# A nanobody against the C-terminal segment of a tautomerase domain protein

A proline flanked by nearby glutamates marks the binding site, close to the C-terminus of the target, a 4-oxalocrotonate tautomerase domain-containing protein from Micrococcaceae. The binder is a nanobody, and residues are numbered sequentially along each chain. Every structure and every change in binding described here is computed, not measured.

Target sequence: MPFYLEYTANQNAEIRSAVDGSDLHEALVRAVGAVREAGCRTALLRFSPEPSRAFGGGDVVAGYTETDGWEIPEQA

Starting nanobody: QLQLVESGGGLVQAGGSMRLSCAASGTGLIGGMGWHRQAPGKQRELVAKITSGGTTYDDSVKGRFTISRDNTKNTVYLQMNSLKVEDTAVYYCAAKDFLDGLYTYWGQGTQVTVSS

Predicted structure:
Amino acid sequence: MPFYLEYTANQNAEIRSAVDGSDLHEALVRAVGAVREAGCRTALLRFSPEPSRAFGGGDVVAGYTETDGWEIPEQA
Amino acid sequence: QLQLVESGGGLVQAGGSMRLSCAASGTGLIGGMGWHRQAPGKQRELVAKITSGGTTYDDSVKGRFTISRDNTKNTVYLQMNSLKVEDTAVYYCAAKDFLDGLYTYWGQGTQVTVSS
């Protein structure tokens, strides 16, 4: 799957995990649940057409913060 | 990097209206945008924000202020009606940028002065 959820856990551990989904909508539904389980304050959902385990790799397609929830950003 | 430029501030009589604009330019992946204000001797406070999830207003401005966004120009507006002396403050535009992680950019501020 080309989607990855990224966040920082305890002791500044960088977490990157694959997210199932055939499109952004399906991936986002699963990302919502994953953030709730993780209890993280911020997270990024990235898209990378090549398989990758590298934290920070791929394009940001959605972001999460406690104050604003999930957002789909716009290109400047 | 993003740059935010506010415009539209100035002097207005109580009961009047004013419209603020904030244009984002440069390189960025823009999430939520909004307006904060800071009156003399007070902390900066949220006035209104607009995200993909909708809009949020401080209770003190509900029904009087309206935030809107033109995504084709990456510009956010604040329409301020029925202005009160207590709305006097420096108004700051804010935008969340996702291009290199999560980062918030702020404008330089525009003064709004409401006279009785």

In the starting model, that proline, Pro73, meets Leu29 of the binder's CDR1 loop and Phe98 of CDR3. The CDR1 backbone forms hydrogen bonds with target Glu71, Glu74 and Ala76. Binder Lys49 and Lys96 pair with target Asp68, while binder Leu102 rests against target Thr42, Leu44 and Thr65.

## CDR1 beside the target's proline

With the binder edit Leu29Ser, predicted affinity is far lower than for the starting design. Leu29 lies against target Val60 and Pro73, nonpolar surfaces that a short, polar serine is poorly suited to cover. The variant cannot be placed reliably on the target, so the loss of this contact is an inferred cause.

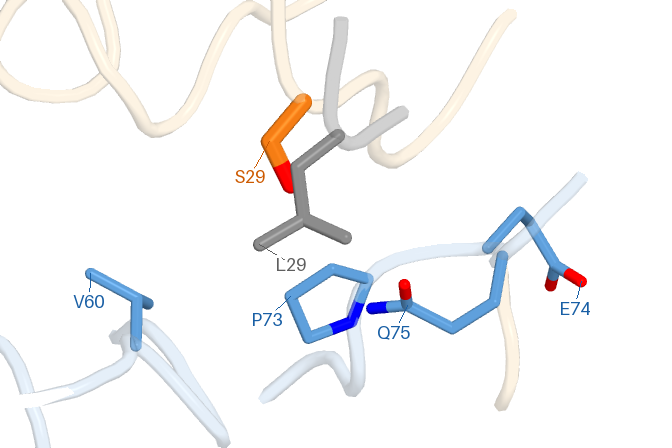
Leu29Ser is shown near target Val60, Pro73 and Gln75, with the old side chain in gray, the new one in orange and target residues in blue. Throughout, dashed lines are the polar contacts of just the one model drawn; only those that persist from model to model count as bonds in the text.

Combining Leu29Ser with the CDR3 edits Asp100Arg and Gly101Arg also gives far lower predicted affinity than the start, which remains the best design so far. Before the edits, Asp100 has no stable contact and Gly101 only grazes target Leu44. The variant's binding geometry is uncertain, but the added positive charge evidently does not make up for the missing leucine.

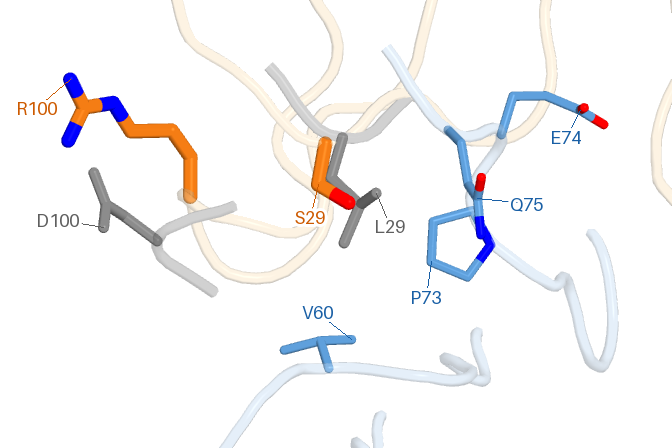
Leu29Ser and Asp100Arg are shown with target Val60, Pro73, Glu74 and Gln75.

## CDR1 and CDR3 along the target's strands

Gly32Arg, Asp100Arg and Leu102Val together make predicted affinity far higher, and this variant becomes the best design so far. Arg32 keeps the backbone hydrogen bond that glycine makes to target Glu71 and adds a salt bridge to Asp68. Arg100, like the aspartate it replaces, has no lasting partner. The shorter Val102 still touches target Thr42 but withdraws from Leu44 and Thr65. All three edits are carried forward, although this variant alone cannot say which is responsible.

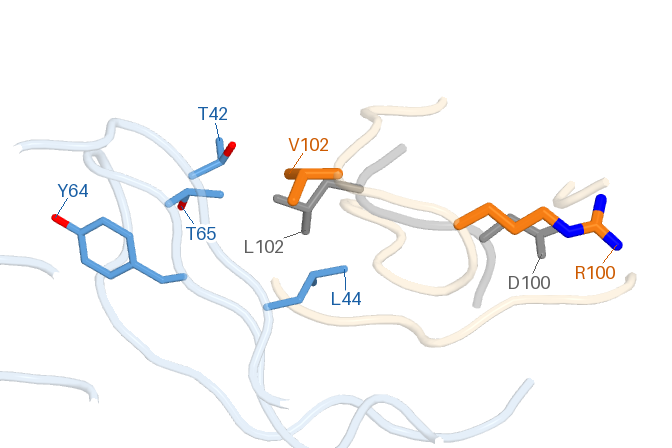
Leu102Val and Asp100Arg are shown with target Thr42, Leu44, Tyr64 and Thr65.

Predicted affinity is lower with Val102Asp than for the best design so far, so valine stays. The aspartate touches target Thr65 instead of Thr42. Binder Phe98 loses its contact with Thr65 and binder Lys96 its hydrogen bond to target Thr67, though new bonds form elsewhere. A carboxylate may pay a price for shedding water here, since it gains no salt bridge in return.

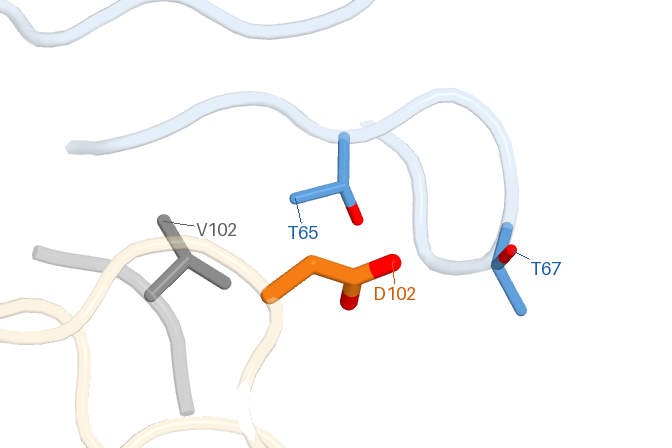
Val102Asp is shown near target Thr65 and Thr67, with the old binder laid onto the new pose.

## CDR1 and CDR2 along the target's tail

Gly31Ala adds only a methyl group, yet predicted affinity is much lower. Binder Gly31 makes only glancing contact with target Glu71 and Pro73. Alanine presses against Glu71, while binder Arg32 loses its backbone hydrogen bond to that residue and Lys49 its bond to the backbone of target Thr67. The methyl appears to disturb the fit of its neighbours, and new salt bridges elsewhere do not compensate.

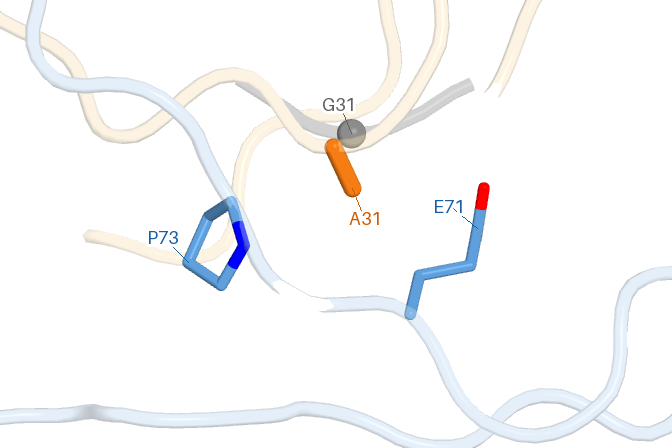
Gly31Ala is shown beside target Glu71 and Pro73.

A larger nonpolar side chain, in Gly31Leu, likewise leaves predicted affinity far lower than for the best design so far. No dependable model of this complex emerges. If a methyl already crowds the position, leucine probably cannot be accommodated, however well its chemistry might suit the target's proline.

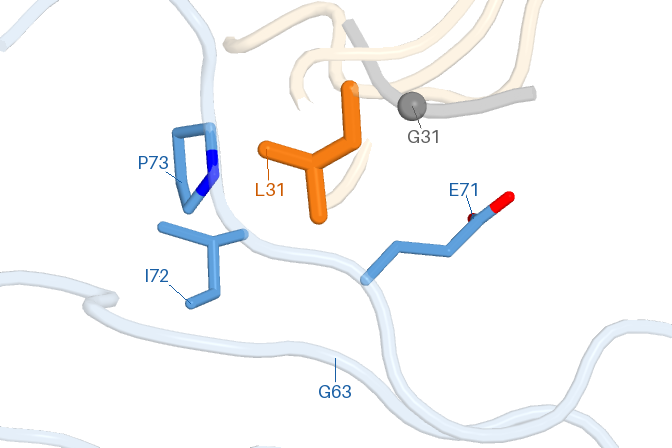
Gly31Leu is shown with target Gly63, Glu71, Ile72 and Pro73.

For Gly31Glu, predicted affinity is again much lower, and the binder's placement is unresolved. Repulsion from target Glu71 may contribute, but charge cannot explain the alanine and leucine results. More likely, the position has no room for a side chain or needs a backbone shape that glycine adopts most easily. Gly31 is retained.

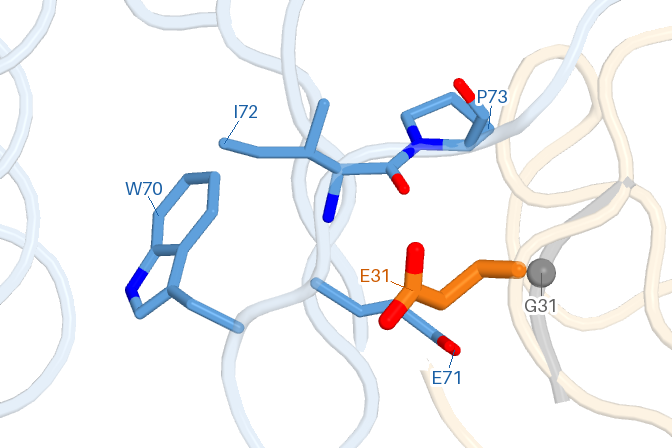
Gly31Glu is shown near target Trp70, Glu71, Ile72 and Pro73, with the variant laid onto the earlier design's pose.

In CDR2, Ser52Trp lowers predicted affinity and is not kept. The serine only brushes target Glu71 and Ile72, whereas the indole ring lies against both. Meanwhile, binder Lys96 trades its hydrogen bond to target Thr67 for a salt bridge with Glu71, and binder Phe98 leaves target Thr65. The bulky ring may gain local contact at the expense of the wider fit.

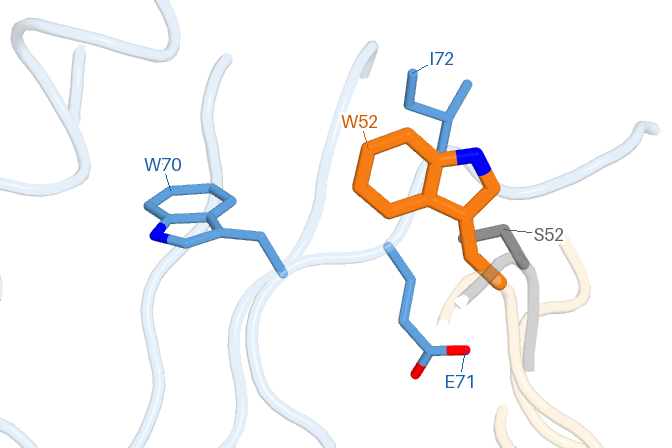
Ser52Trp is shown beside target Trp70, Glu71 and Ile72.

The Ile30Tyr variant has far lower predicted affinity, and isoleucine stays. Both residues form a main-chain hydrogen bond with target Glu74 and touch Ala76, so the local contacts do not explain the difference. The cost may lie elsewhere: binder Lys49 and Asn74 lose their hydrogen bonds to the target backbone at Thr67 and Gln75, and binder Thr51 parts from target Asp68.

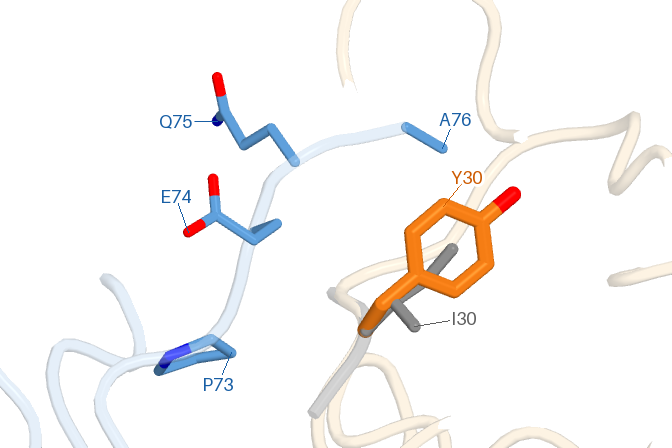
Ile30Tyr is shown with target Pro73, Glu74, Gln75 and Ala76.

## The target's acidic patch and its surroundings

When Ile30Pro, Lys96Arg and Leu99Ile are made together, predicted affinity is far lower and no reliable complex is obtained. Proline lacks an amide hydrogen and restricts the backbone, which could break the main-chain pairing with target Glu74. Arginine keeps the charge of Lys96 but may not reproduce its bonds to target Thr65, Thr67 and Asp68. Leu99 has only marginal contact with target Arg46 and Val60. The effects cannot be separated, and none of the edits is kept.

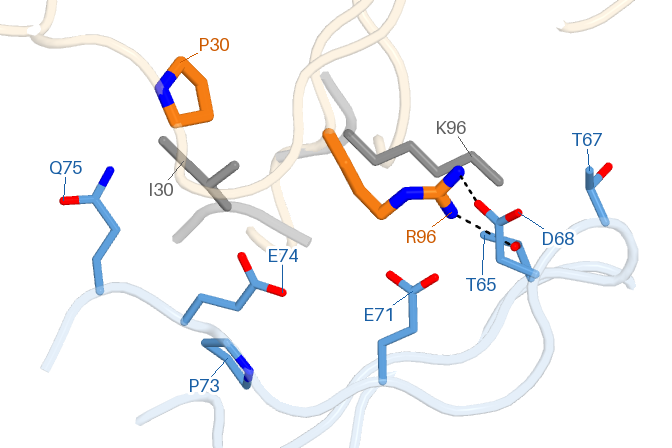
Lys96Arg and Ile30Pro are shown with target residues including Thr65, Thr67, Asp68 and Glu74.

Gly31Arg, Lys49Gly and Phe98Gly jointly give much lower predicted affinity and are also discarded. Their new contacts cannot be modelled with confidence. The edits remove the lysine that bonds to target Thr67 and Asp68, along with the ring that spans Leu44, Gly63, Thr65, Glu71 and Pro73. They also put a long side chain where even alanine is disfavored, so any of them could contribute.

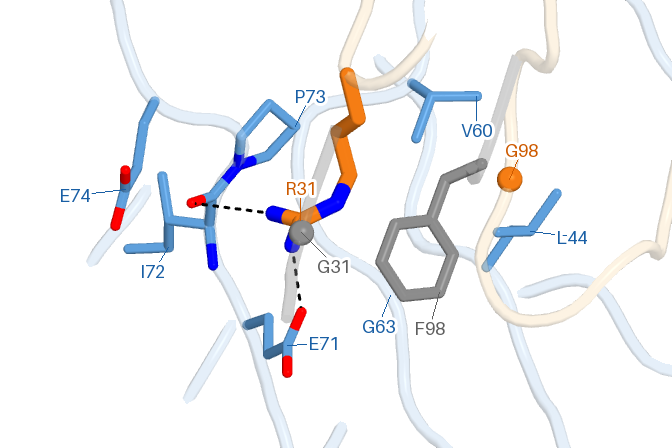
Phe98Gly and Gly31Arg are shown with target residues including Leu44, Gly63, Glu71 and Pro73.

Val102Leu restores the starting residue, and predicted affinity is far lower than for the best design so far. Leucine regains target Leu44 and Thr65, but binder Phe98 loses Leu44 and binder Lys96 loses its bond to target Thr67. This reversal isolates valine as beneficial, and it is kept. Because the short aspartate costs less than leucine, size may matter more than hydrophobicity here, perhaps because leucine competes with Phe98 for the same surface.

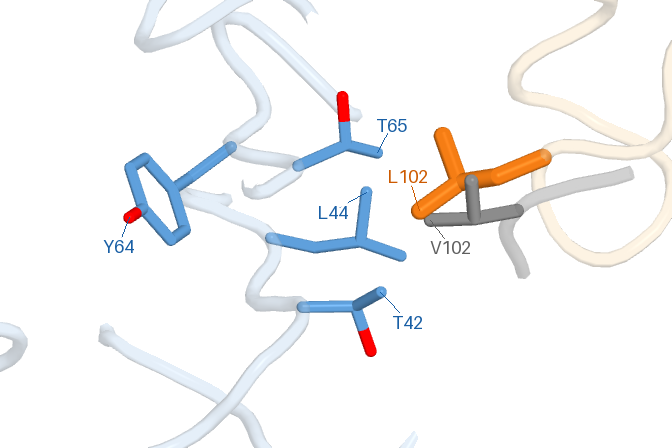
Val102Leu is shown with target Thr42, Leu44, Tyr64 and Thr65.

Arg32Gly restores another starting residue, and predicted affinity is higher, making this the best design so far. The arginine's salt bridge to target Asp68 disappears, while the backbone hydrogen bond to Glu71 survives. Binder Gly28 gains a hydrogen bond to target Gln75, and binder Ile30 moves its side-chain contact from target Ala76 to Glu74. With binder Lys49 and Lys96 already serving Asp68, the arginine may add little, whereas glycine may let CDR1 settle along the tail. Arg100 and Val102 are carried forward.

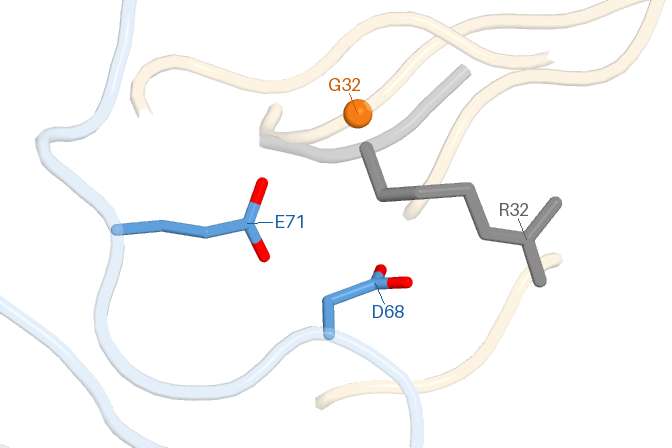
Arg32Gly is shown beside target Asp68 and Glu71.

## The nonpolar surface around target Val60 and Pro73

Predicted affinity is far lower for the combination of Gly28Pro, Leu29Val and Phe98Thr, which is not kept. In the best design so far, the Gly28 backbone bonds to target Gln75 and Ala76, and Leu29 touches Val60, Pro73 and Gln75. Phe98 covers a broad target surface that includes Leu44, Val60, Ala62 and Pro73. Proline could distort the backbone, and the smaller side chains probably leave this surface exposed. Without a trustworthy model of the variant, these remain possibilities.

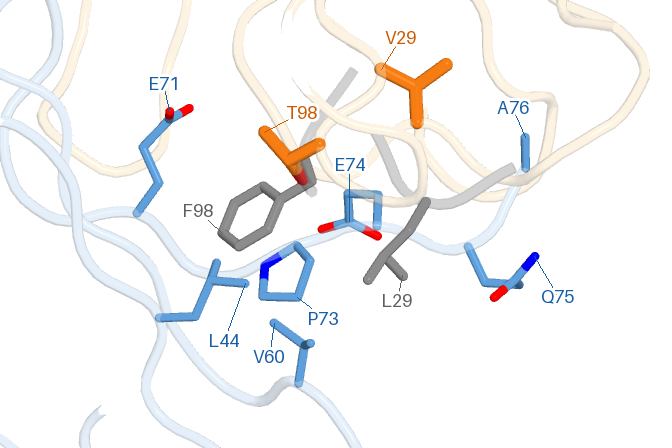
Phe98Thr and Leu29Val are shown near target Leu44, Val60, Glu71 and Pro73, with the variant laid onto the earlier design's pose.

A variant carrying Lys49Tyr, Ser52Lys and Phe98Leu has much lower predicted affinity and is set aside. Tyr49 bonds to target Glu71, giving up the lysine's links to Thr67 and Asp68. Lys52 reaches target Glu74 but lacks the serine's hydrogen bond to the Ile72 backbone. Of the target surface under Phe98, leucine keeps only Gly63 and Pro73. The whole binder shifts and its Gly28 loses hold of the tail, so the cost cannot be assigned to one edit.

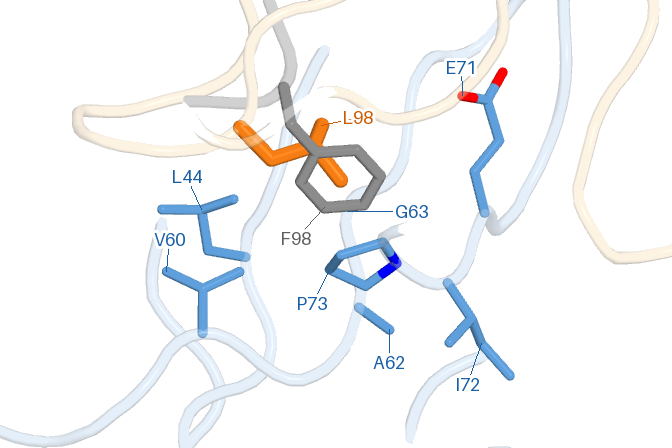
Phe98Leu is shown with target residues including Leu44, Val60, Gly63 and Pro73.

Leu29Ser, now made in the best design so far, again results in far lower predicted affinity, and leucine stays. Here the new contacts can be traced. Serine forms a hydrogen bond with target Gln75 but abandons Val60 and Pro73, and binder Gly28 loses its own bond to Gln75. This supports the inference that a polar bond cannot replace nonpolar coverage at this position.

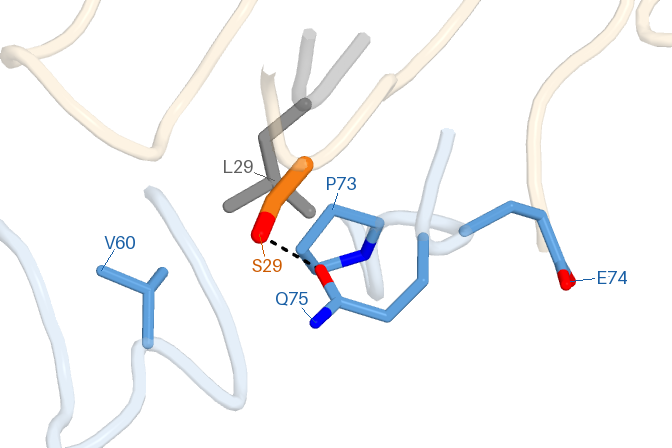
Leu29Ser is shown with target Val60, Pro73, Glu74 and Gln75.

## The interface as a whole

The best design overall is the one produced by Arg32Gly. It differs from the start only by Asp100Arg and Leu102Val, its predicted affinity is far higher, and its interface is modelled with confidence.

Final nanobody: QLQLVESGGGLVQAGGSMRLSCAASGTGLIGGMGWHRQAPGKQRELVAKITSGGTTYDDSVKGRFTISRDNTKNTVYLQMNSLKVEDTAVYYCAAKDFLRGVYTYWGQGTQVTVSS

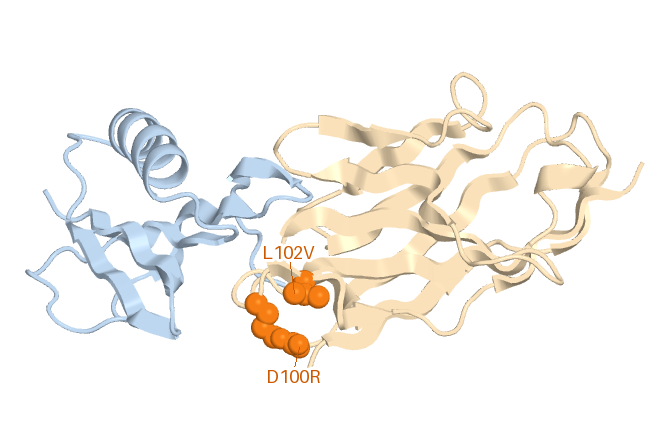
The final complex is shown with the target in pale blue, the binder in pale orange and the side chains from Asp100Arg and Leu102Val as orange spheres.

The predictions favor a binder that covers target Val60 and Pro73 with leucine at position 29 and runs its CDR1 backbone along the tail from Glu71 to Ala76. That arrangement prefers glycine at binder positions 31 and 32, isoleucine over tyrosine at 30, and serine over tryptophan at 52. In the models, binder Phe98 supplies a broad aromatic contact, while Lys49 and Lys96 supply positive charge for target Asp68, although these residues are edited only in combinations. Valine is preferred at position 102. Arg100 makes no stable contact, and its own contribution is unknown.

The edits to avoid are a small polar residue at binder position 29, a side chain at 31, bulky aromatics at 30 or 52, and leucine or aspartate at 102. Against this target, the predictions favor side chains that preserve the fit of their neighbours over those that simply add contacts of their own.